Designing a minibinder for a PRC-barrel protein

The target is a PRC-barrel domain-containing protein from Candidatus Magasanikbacteria, possibly a single domain of it.

Target sequence: MLLQFSKLKNLPVFTQSGIKLGQIFDIEIDLDSQSILRYVVKRGIVSRETLLIHRGQVVVITDEKIIVEDAVVKDGRTMKIKEAVVQPATGISARE

Starting binder sequence: PSLSKRLFEESLREIDRIIETVKPSLRGRLLDERRDYVEEVKGMLREVKDERERVRAMRIAGRKILEMFNDIAENLRRRQ

Computed backbone of the complex, before any changes:
Amino acid sequence: MLLQFSKLKNLPVFTQSGIKLGQIFDIEIDLDSQSILRYVVKRGIVSRETLLIHRGQVVVITDEKIIVEDAVVKDGRTMKIKEAVVQPATGISARE
Amino acid sequence: PSLSKRLFEESLREIDRIIETVKPSLRGRLLDERRDYVEEVKGMLREVKDERERVRAMRIAGRKILEMFNDIAENLRRRQ
């Protein structure tokens, strides 16, 4: 079964236990193997964290959602890239 | 009302116009995302006191949320 990237983009991503992690923003392809290595997941719109989820952490992909292992939350192996839309006045610069 | 609140209200009107392009039976995902967006923005408006920062955040958020809603709605309309 095949899925176009236009239909993969913005698919919601959940853990097996039902925690919503966000939605698909992009993919990262390993050029040597020409295969998807990681999924780029955005958690929200206003205060957006970006999660990189390895292909090996994916349990199932449907045309409506992606389910990943609970371990992405519990053991912290998923790389987080925090991207704040707004900064607190006391210490963090917004990037835009 | 403040400019940041006007921008928030404008984004909701635009979102609602997009939702109307989809059959009522297929709107579930869009309504869920709308609720999450409202909660996110309300939280931001409480935490950020500087109106200039709120306006900047709302302009960025408004553009991004409409892009997402258009993408989701387009996919749902193909199923109608």

Every structure and binding outcome here is a computed prediction, with no experimental measurement behind it.

Is the Y37F+L45Y+I65V variant a weaker or stronger partner for the target? Result: stronger, by prediction. On binder helix 2, Phe37 rests against target Ile45, where Tyr37 had no steady contact, while position 45 stays off the interface. On helix 3, Val65 keeps its predecessor's contact with target Ile45, and Met68 joins in. A fuller nonpolar pocket around that isoleucine may explain the gain. This variant becomes the working design, against which the next step is judged.

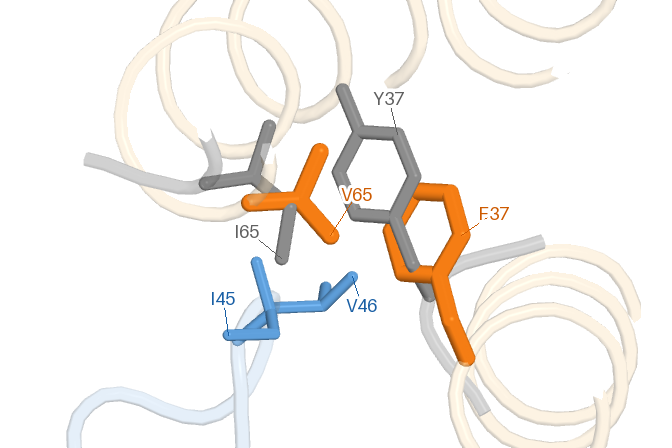
I65V and Y37F beside target Ile45 and Val46, with old side chains gray, new ones orange and target residues blue. Throughout, dashed lines are the polar contacts of just the one model drawn; the text counts only contacts that most of the models share.

Does E33W+F37I+E40T weaken or strengthen the binder's association with the target? Result: it greatly weakens the predicted association, leaving no reliable bound arrangement. All three sites lie on helix 2. Binder Glu40 lay along the target's Gly44–Val46 loop, hydrogen bonding to the backbone of Ile45, Val46 and Ser47, which short, neutral threonine probably cannot do. Trp33 also removes the charge that paired with target Lys20, so blame may be shared.

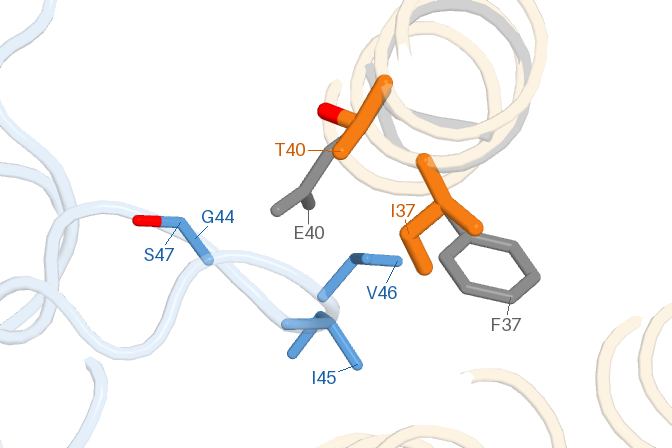
E40T and F37I, overlaid on the earlier pose, beside target Gly44 to Ser47.

True or false: E40D+V65Q+D71E would boost the binder's affinity. Result: false; predicted affinity falls steeply. Binder Asp40 keeps the charge but is one carbon shorter, losing the backbone hydrogen bonds and only grazing target Gly44 and Ile45. Polar Gln65 lets go of target Ile45, and the binder shifts, although Glu71 on helix 3 preserves a hydrogen bond to target Asn10. Reach seems to matter as well as charge.

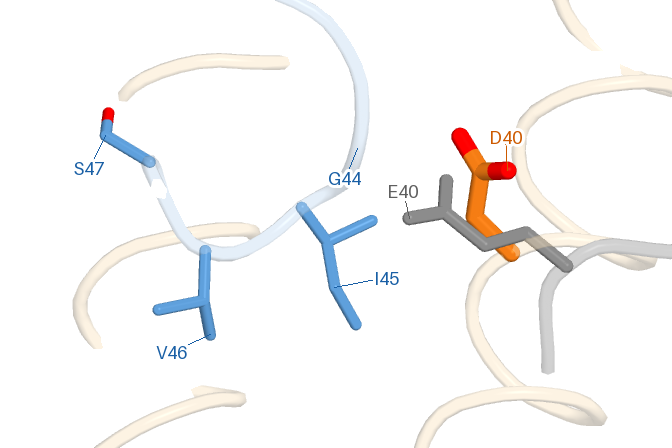
E40D beside target Gly44 to Ser47.

Does E40K+D71Q+N75S make a weaker or stronger partner? Result: far weaker, the prediction suggests, with no dependable docking. Binder Lys40 offers a positive group where the loop's backbone NH groups presumably need an acceptor. The helix 3 substitutions also disturb Asp71, which bonded to target Asn10, and Asn75, which bonded to the target's Ser6 backbone and leaned on Lys7.

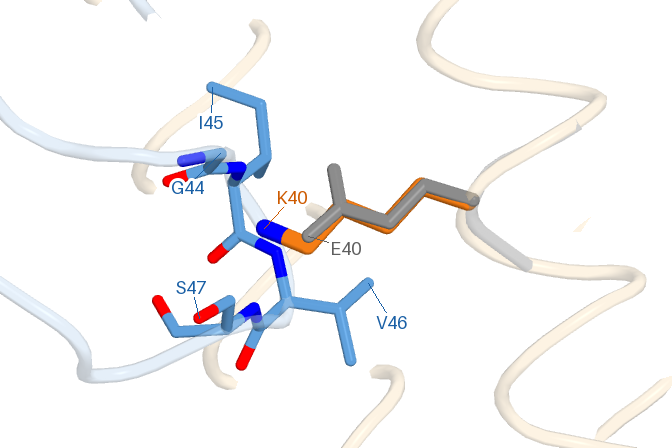
E40K, overlaid on the earlier pose, beside target Gly44 to Ser47.

Does I60E weaken or strengthen the association? Result: it strengthens the modelled association. Ile60, on binder helix 3, had no lasting contact in the working design, whereas Glu60 forms a salt bridge with target Arg48. With only one substitution, the gain belongs to this position, probably through that charge pair. Glu60 is carried forward.

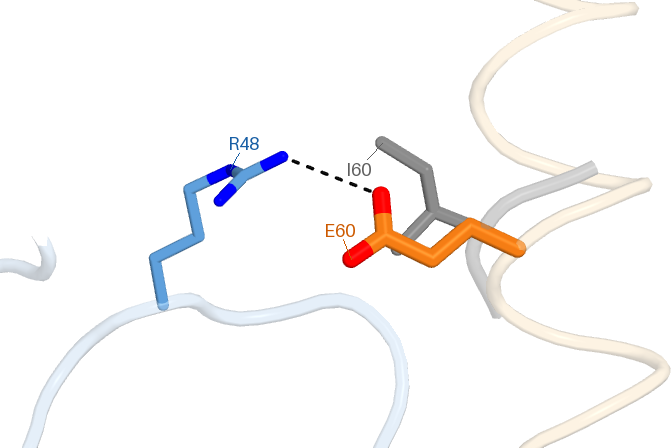
I60E beside target Arg48.

True or false: F37I would raise affinity. Result: false; computed affinity goes down. Binder Ile37 still touches target Ile45, as Phe37 did, so the contact alone does not explain the loss. A flat ring may cover that side chain better, and isoleucine's branching near the backbone is less comfortable in a helix.

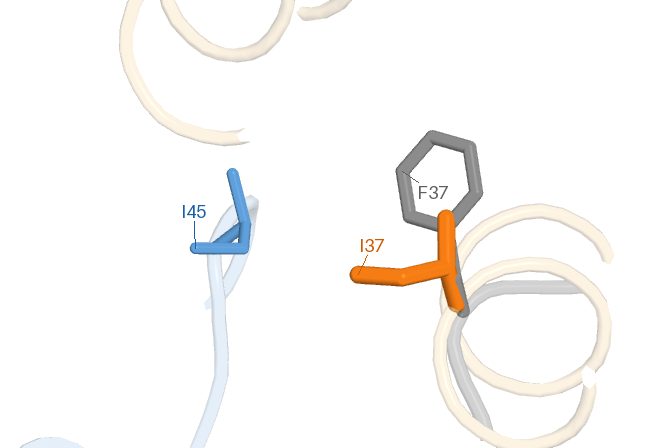
F37I beside target Ile45.

Is E40V+K64I+M68Q a weaker or stronger partner? Result: much weaker, as modelled, and its placement is uncertain. Binder Val40 has no side-chain atoms that can hydrogen bond to the loop, a likely cause. On helix 3, Lys64 only brushed target Ile45, but Met68 lay against target Asn10, Gln23 and Ile45, so replacing it may also cost something.

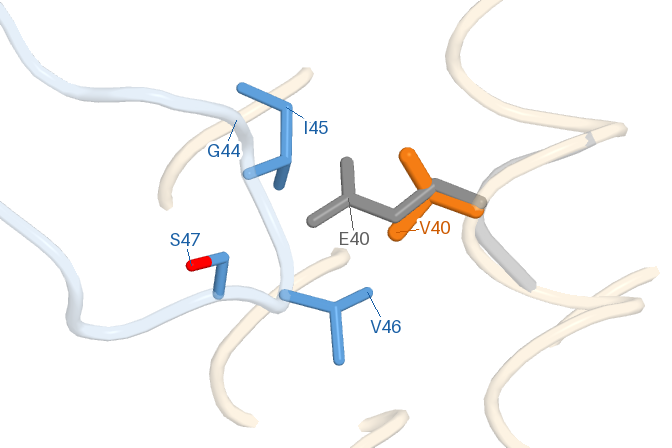
E40V, overlaid on the earlier pose, beside target Gly44 to Ser47.

Does R29V+F37Y+E60L loosen or tighten the association? Result: it is predicted to loosen it severely, and no convincing complex emerges. Arg29, on binder helix 2, donated a hydrogen bond to the target's Asn10 backbone and rested on Pro12; valine lacks both the length and the donor. Leu60 cannot form the salt bridge with target Arg48. The part played by Tyr37 cannot be separated from these losses.

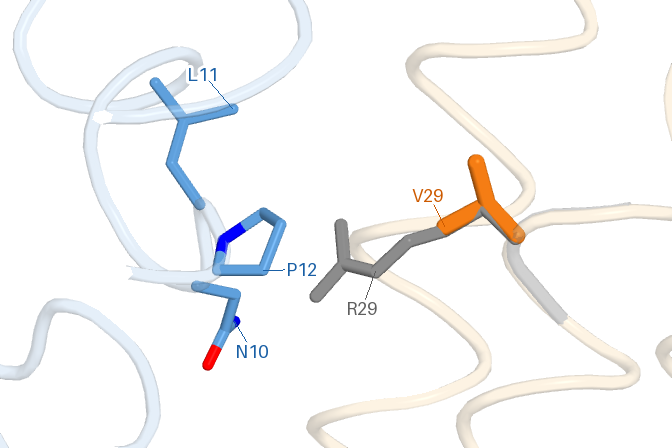
R29V, overlaid on the earlier pose, beside target Asn10, Leu11 and Pro12.

True or false: E33D+F37L+K64I would improve affinity. Result: false; expected affinity drops. Binder Asp33 keeps the salt bridge to target Lys20, Leu37 still meets target Ile45, and Ile64 just skims target Lys42 and Ile45. Elsewhere, binder Ala61 picks up target Val46, but Met44 loses it, and Asp71 loses its bond to target Asn10. Conservative swaps can apparently unsettle contacts some distance away.

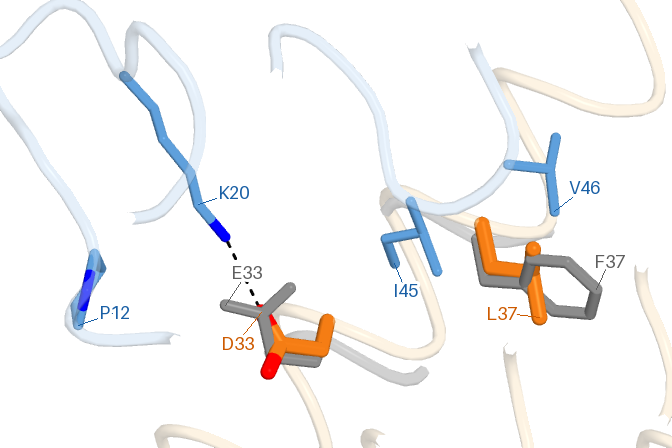
E33D and F37L with target Pro12, Lys20, Ile45 and Val46.

Is the E40A variant a weaker or stronger partner? Result: far weaker, by prediction, with no trustworthy binding position. Alanine suits a helix well, so the likely problem is the missing carboxylate and its grip on the backbone of target Ile45, Val46 and Ser47. Removing binder Glu40 is enough by itself to undo the modelled complex.

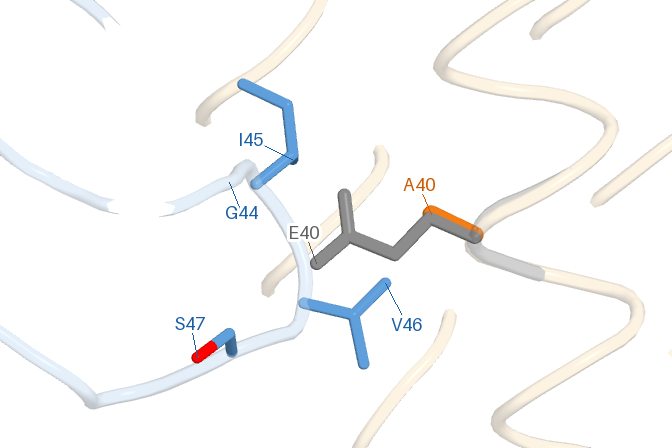
E40A, overlaid on the earlier pose, beside target Gly44 to Ser47.

Does D36F+E40D+V65T weaken or strengthen the association? Result: it sharply weakens the computed association, and the docking becomes unreliable. Phe36, on binder helix 2, removes a charged partner of target Lys20. Asp40 again shortens the reach to the loop, and Thr65 places a hydroxyl where valine met target Ile45. Each could plausibly hurt.

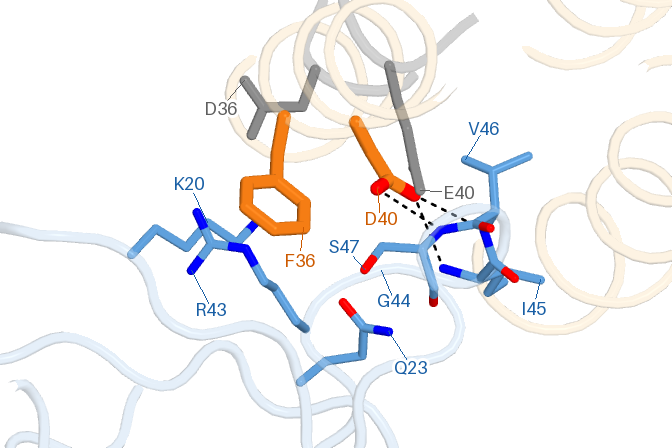
E40D and D36F with target Lys20, Gln23 and Arg43 to Ser47.

True or false: R29Y+F37Y+M68H would boost affinity. Result: false; predicted affinity plunges, with no settled bound position. Binder Tyr29 probably cannot reproduce arginine's bond to the target's Asn10 backbone. His68 puts a rigid ring where flexible methionine fitted among target Asn10, Gln23 and Ile45, and Tyr37 adds a hydroxyl nearby. Glu40 is still present, so it is evidently not sufficient alone.

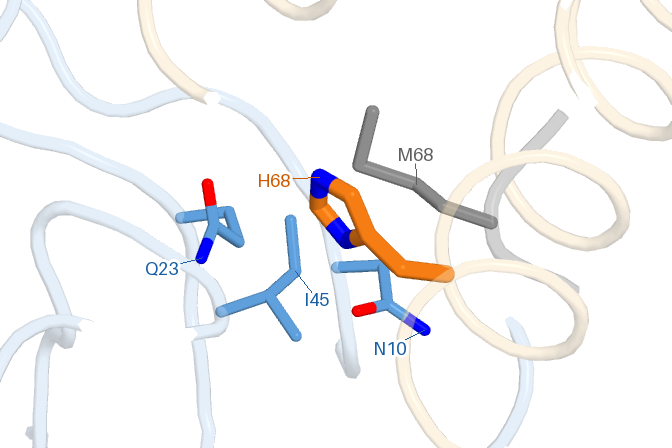
M68H among target Asn10, Gln23 and Ile45.

Does F37W+K64G+R78P give a weaker or stronger partner? Result: a much weaker one, the model suggests. The contacts explain little: binder Trp37 still lies on target Ile45, Gly64 grazes it as lysine did, and Pro78 even removes a positive charge near target Lys7. Glycine and proline both destabilize helices, however, and both land in helix 3. Tryptophan's bulk may also contribute.

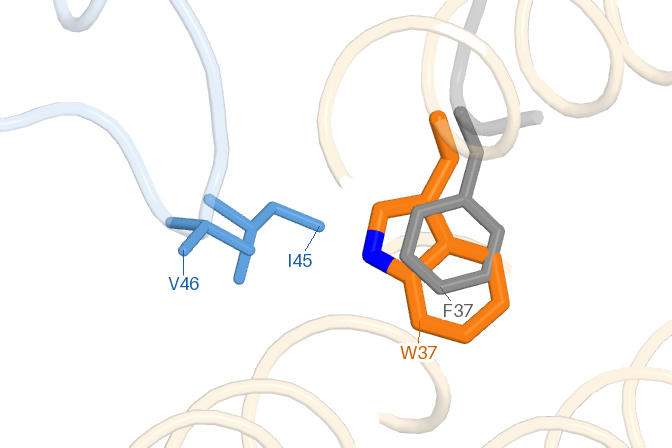
F37W beside target Ile45 and Val46.

Does K5R+G62H+K64R weaken or strengthen the association? Result: it strengthens it, by prediction. Where Lys64 only brushed target Ile45, binder Arg64 lies against it and hydrogen bonds to the backbone of Gly44 and Ile45, despite approaching the positive target Lys42. Arg5 on helix 1 and His62 on helix 3 make no steady contact. Arg64 looks the likeliest contributor, though replacing glycine may also steady the helix. All three enter the working design.

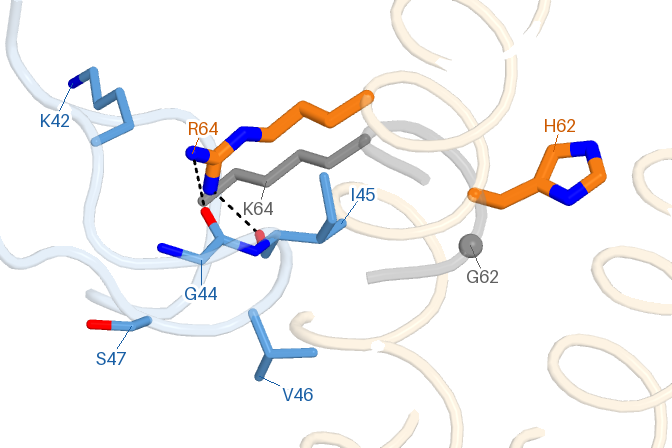
K64R and G62H with target Lys42 and Gly44 to Ser47.

True or false: E9L+I15V+K42R would increase affinity. Result: false; computed affinity stays about level. Binder positions 9 and 15 on helix 1, and 42 on helix 2, have no steady contact with the target before or after, which probably explains the indifference. The working design stays as it is.

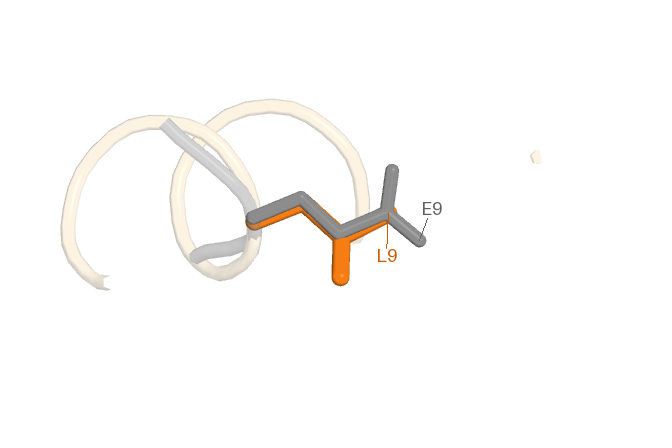
E9L, with no target residue near enough to draw.

Is R29L+R56M+M68Y a weaker or stronger partner? Result: far weaker, as predicted, with no credible docking. Binder Leu29 cannot donate a side-chain hydrogen bond to target Asn10, and Tyr68 may crowd the space by target Gln23 and Ile45. Position 56, on helix 3, had no steady contact to lose. Every replacement of Arg29 so far has fared badly, though always alongside other substitutions.

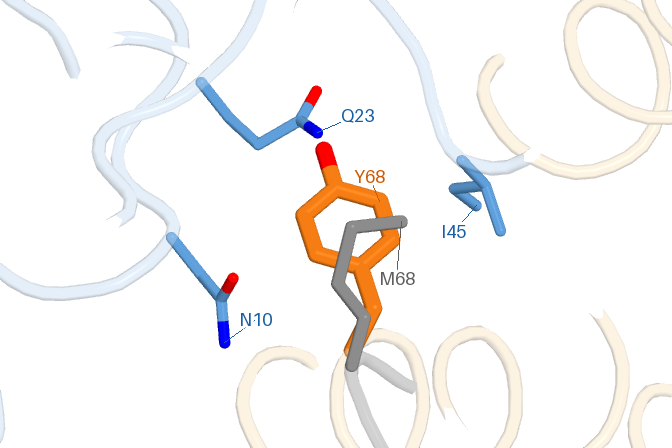
M68Y among target Asn10, Gln23 and Ile45.

Does E9L+I15V+A57V weaken or strengthen the association? Result: neither, to judge from the prediction. The helix 1 substitutions again stay clear of the target. Val57, on binder helix 3, just reaches target Val46, which alanine did not, while binder Arg64 moves near the like-charged target Arg48. So glancing a contact seems to add little, and the variant is not kept.

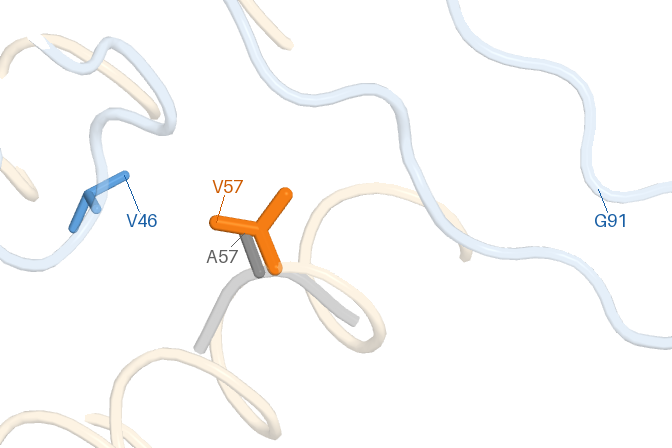
A57V with target Val46 and Gly91.

True or false: F37Y+M68N+R78Q would boost affinity. Result: true; predicted affinity goes up. Binder Asn68 hydrogen bonds to target Gln23 and, like Tyr37, keeps contact with target Ile45. Near the end of helix 3, Gln78 replaces a like-charge encounter with target Lys7 by a hydrogen bond. The binder shifts: Glu33 also bonds to target Gln23, and Arg64 leans on target Arg48, while the bonds from Arg64 to target Gly44 and Asp71 to target Asn10 disappear. Better polar matching may outweigh those losses, and all three substitutions are carried forward.

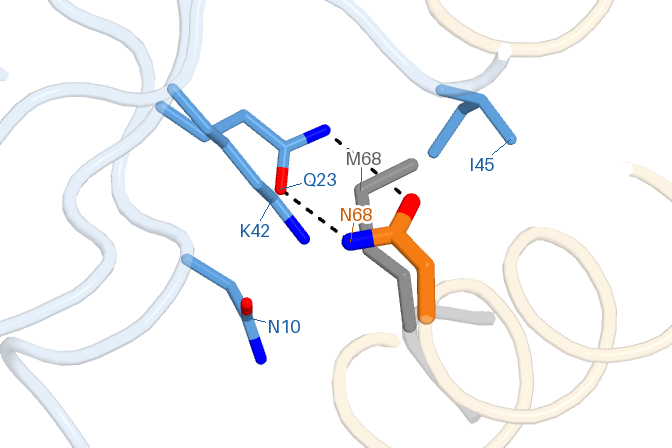
M68N among target Asn10, Gln23, Lys42 and Ile45.

Is E33Y+Y37W+E60Y a weaker or stronger partner? Result: much weaker, by prediction. Binder Tyr33 merely rests on target Gln23, giving up the hydrogen bond there and the salt bridge to Lys20. Trp37 meets target Val46 instead of Ile45, and Tyr60 grazes Ile45, where Glu60 had only a faint contact left with target Arg48. The binder moves, gaining contact with target Asn10, but its Arg64 loses the bond to the loop backbone. Large rings seem poor replacements for these specific interactions.

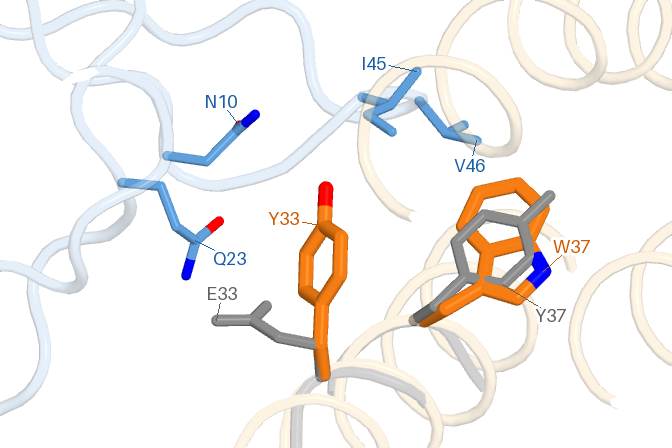
E33Y and Y37W with target Asn10, Gln23, Ile45 and Val46, the old binder overlaid on the new pose.

The best design overall comes from the F37Y+M68N+R78Q step. It has a confidently modelled interface and is predicted to bind far better than the start. It carries K5R+L45Y+I60E+G62H+K64R+I65V+M68N+R78Q, with position 37 back at tyrosine.

Final binder sequence: PSLSRRLFEESLREIDRIIETVKPSLRGRLLDERRDYVEEVKGMYREVKDERERVRAMREAHRRVLENFNDIAENLRQRQ

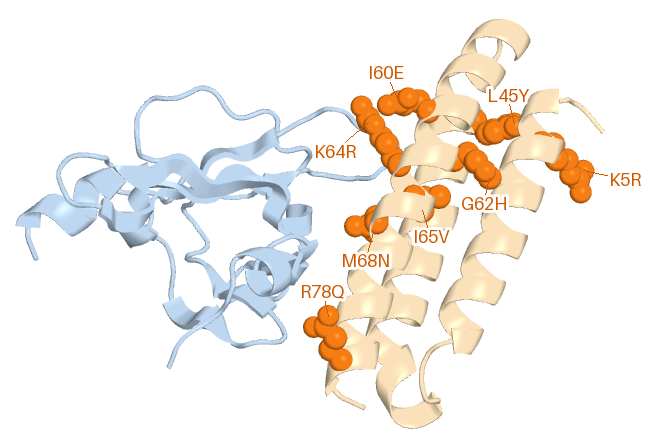
The whole final complex, target pale blue and binder pale orange, with side chains that differ from the start as orange spheres.

What does this target want from a binder? Above all, the predictions favor a grip on its Gly44–Ser47 loop from helices 2 and 3. Binder position 40 needs glutamate, with the reach and chemistry to hydrogen bond to that backbone, and arginine at 64 adds a bond from the other helix. Phenylalanine or tyrosine at 37 and valine at 65 cover target Ile45, while Met44 covers target Val46.

Around this core, the predictions favor matched polar groups: binder Arg29 for the target's Asn10 backbone, acids at 33 and 36 for Lys20, Asn68 for Gln23, Asn75 and Gln78 for Ser6 and Lys7, and Arg79 for target Glu64. Glutamate at binder position 60 helps when introduced, although its salt bridge later fades. Most of these preferences come from combined substitutions or unchanged contacts, so they are less certain than the need for Glu40.

The predictions argue against replacing binder Glu40, even with aspartate, and against isoleucine at 37. More tentatively, they disfavor losing Arg29, tryptophan at 37, rings at 33, 36 or 68, polar residues at 65, and glycine or proline in helix 3.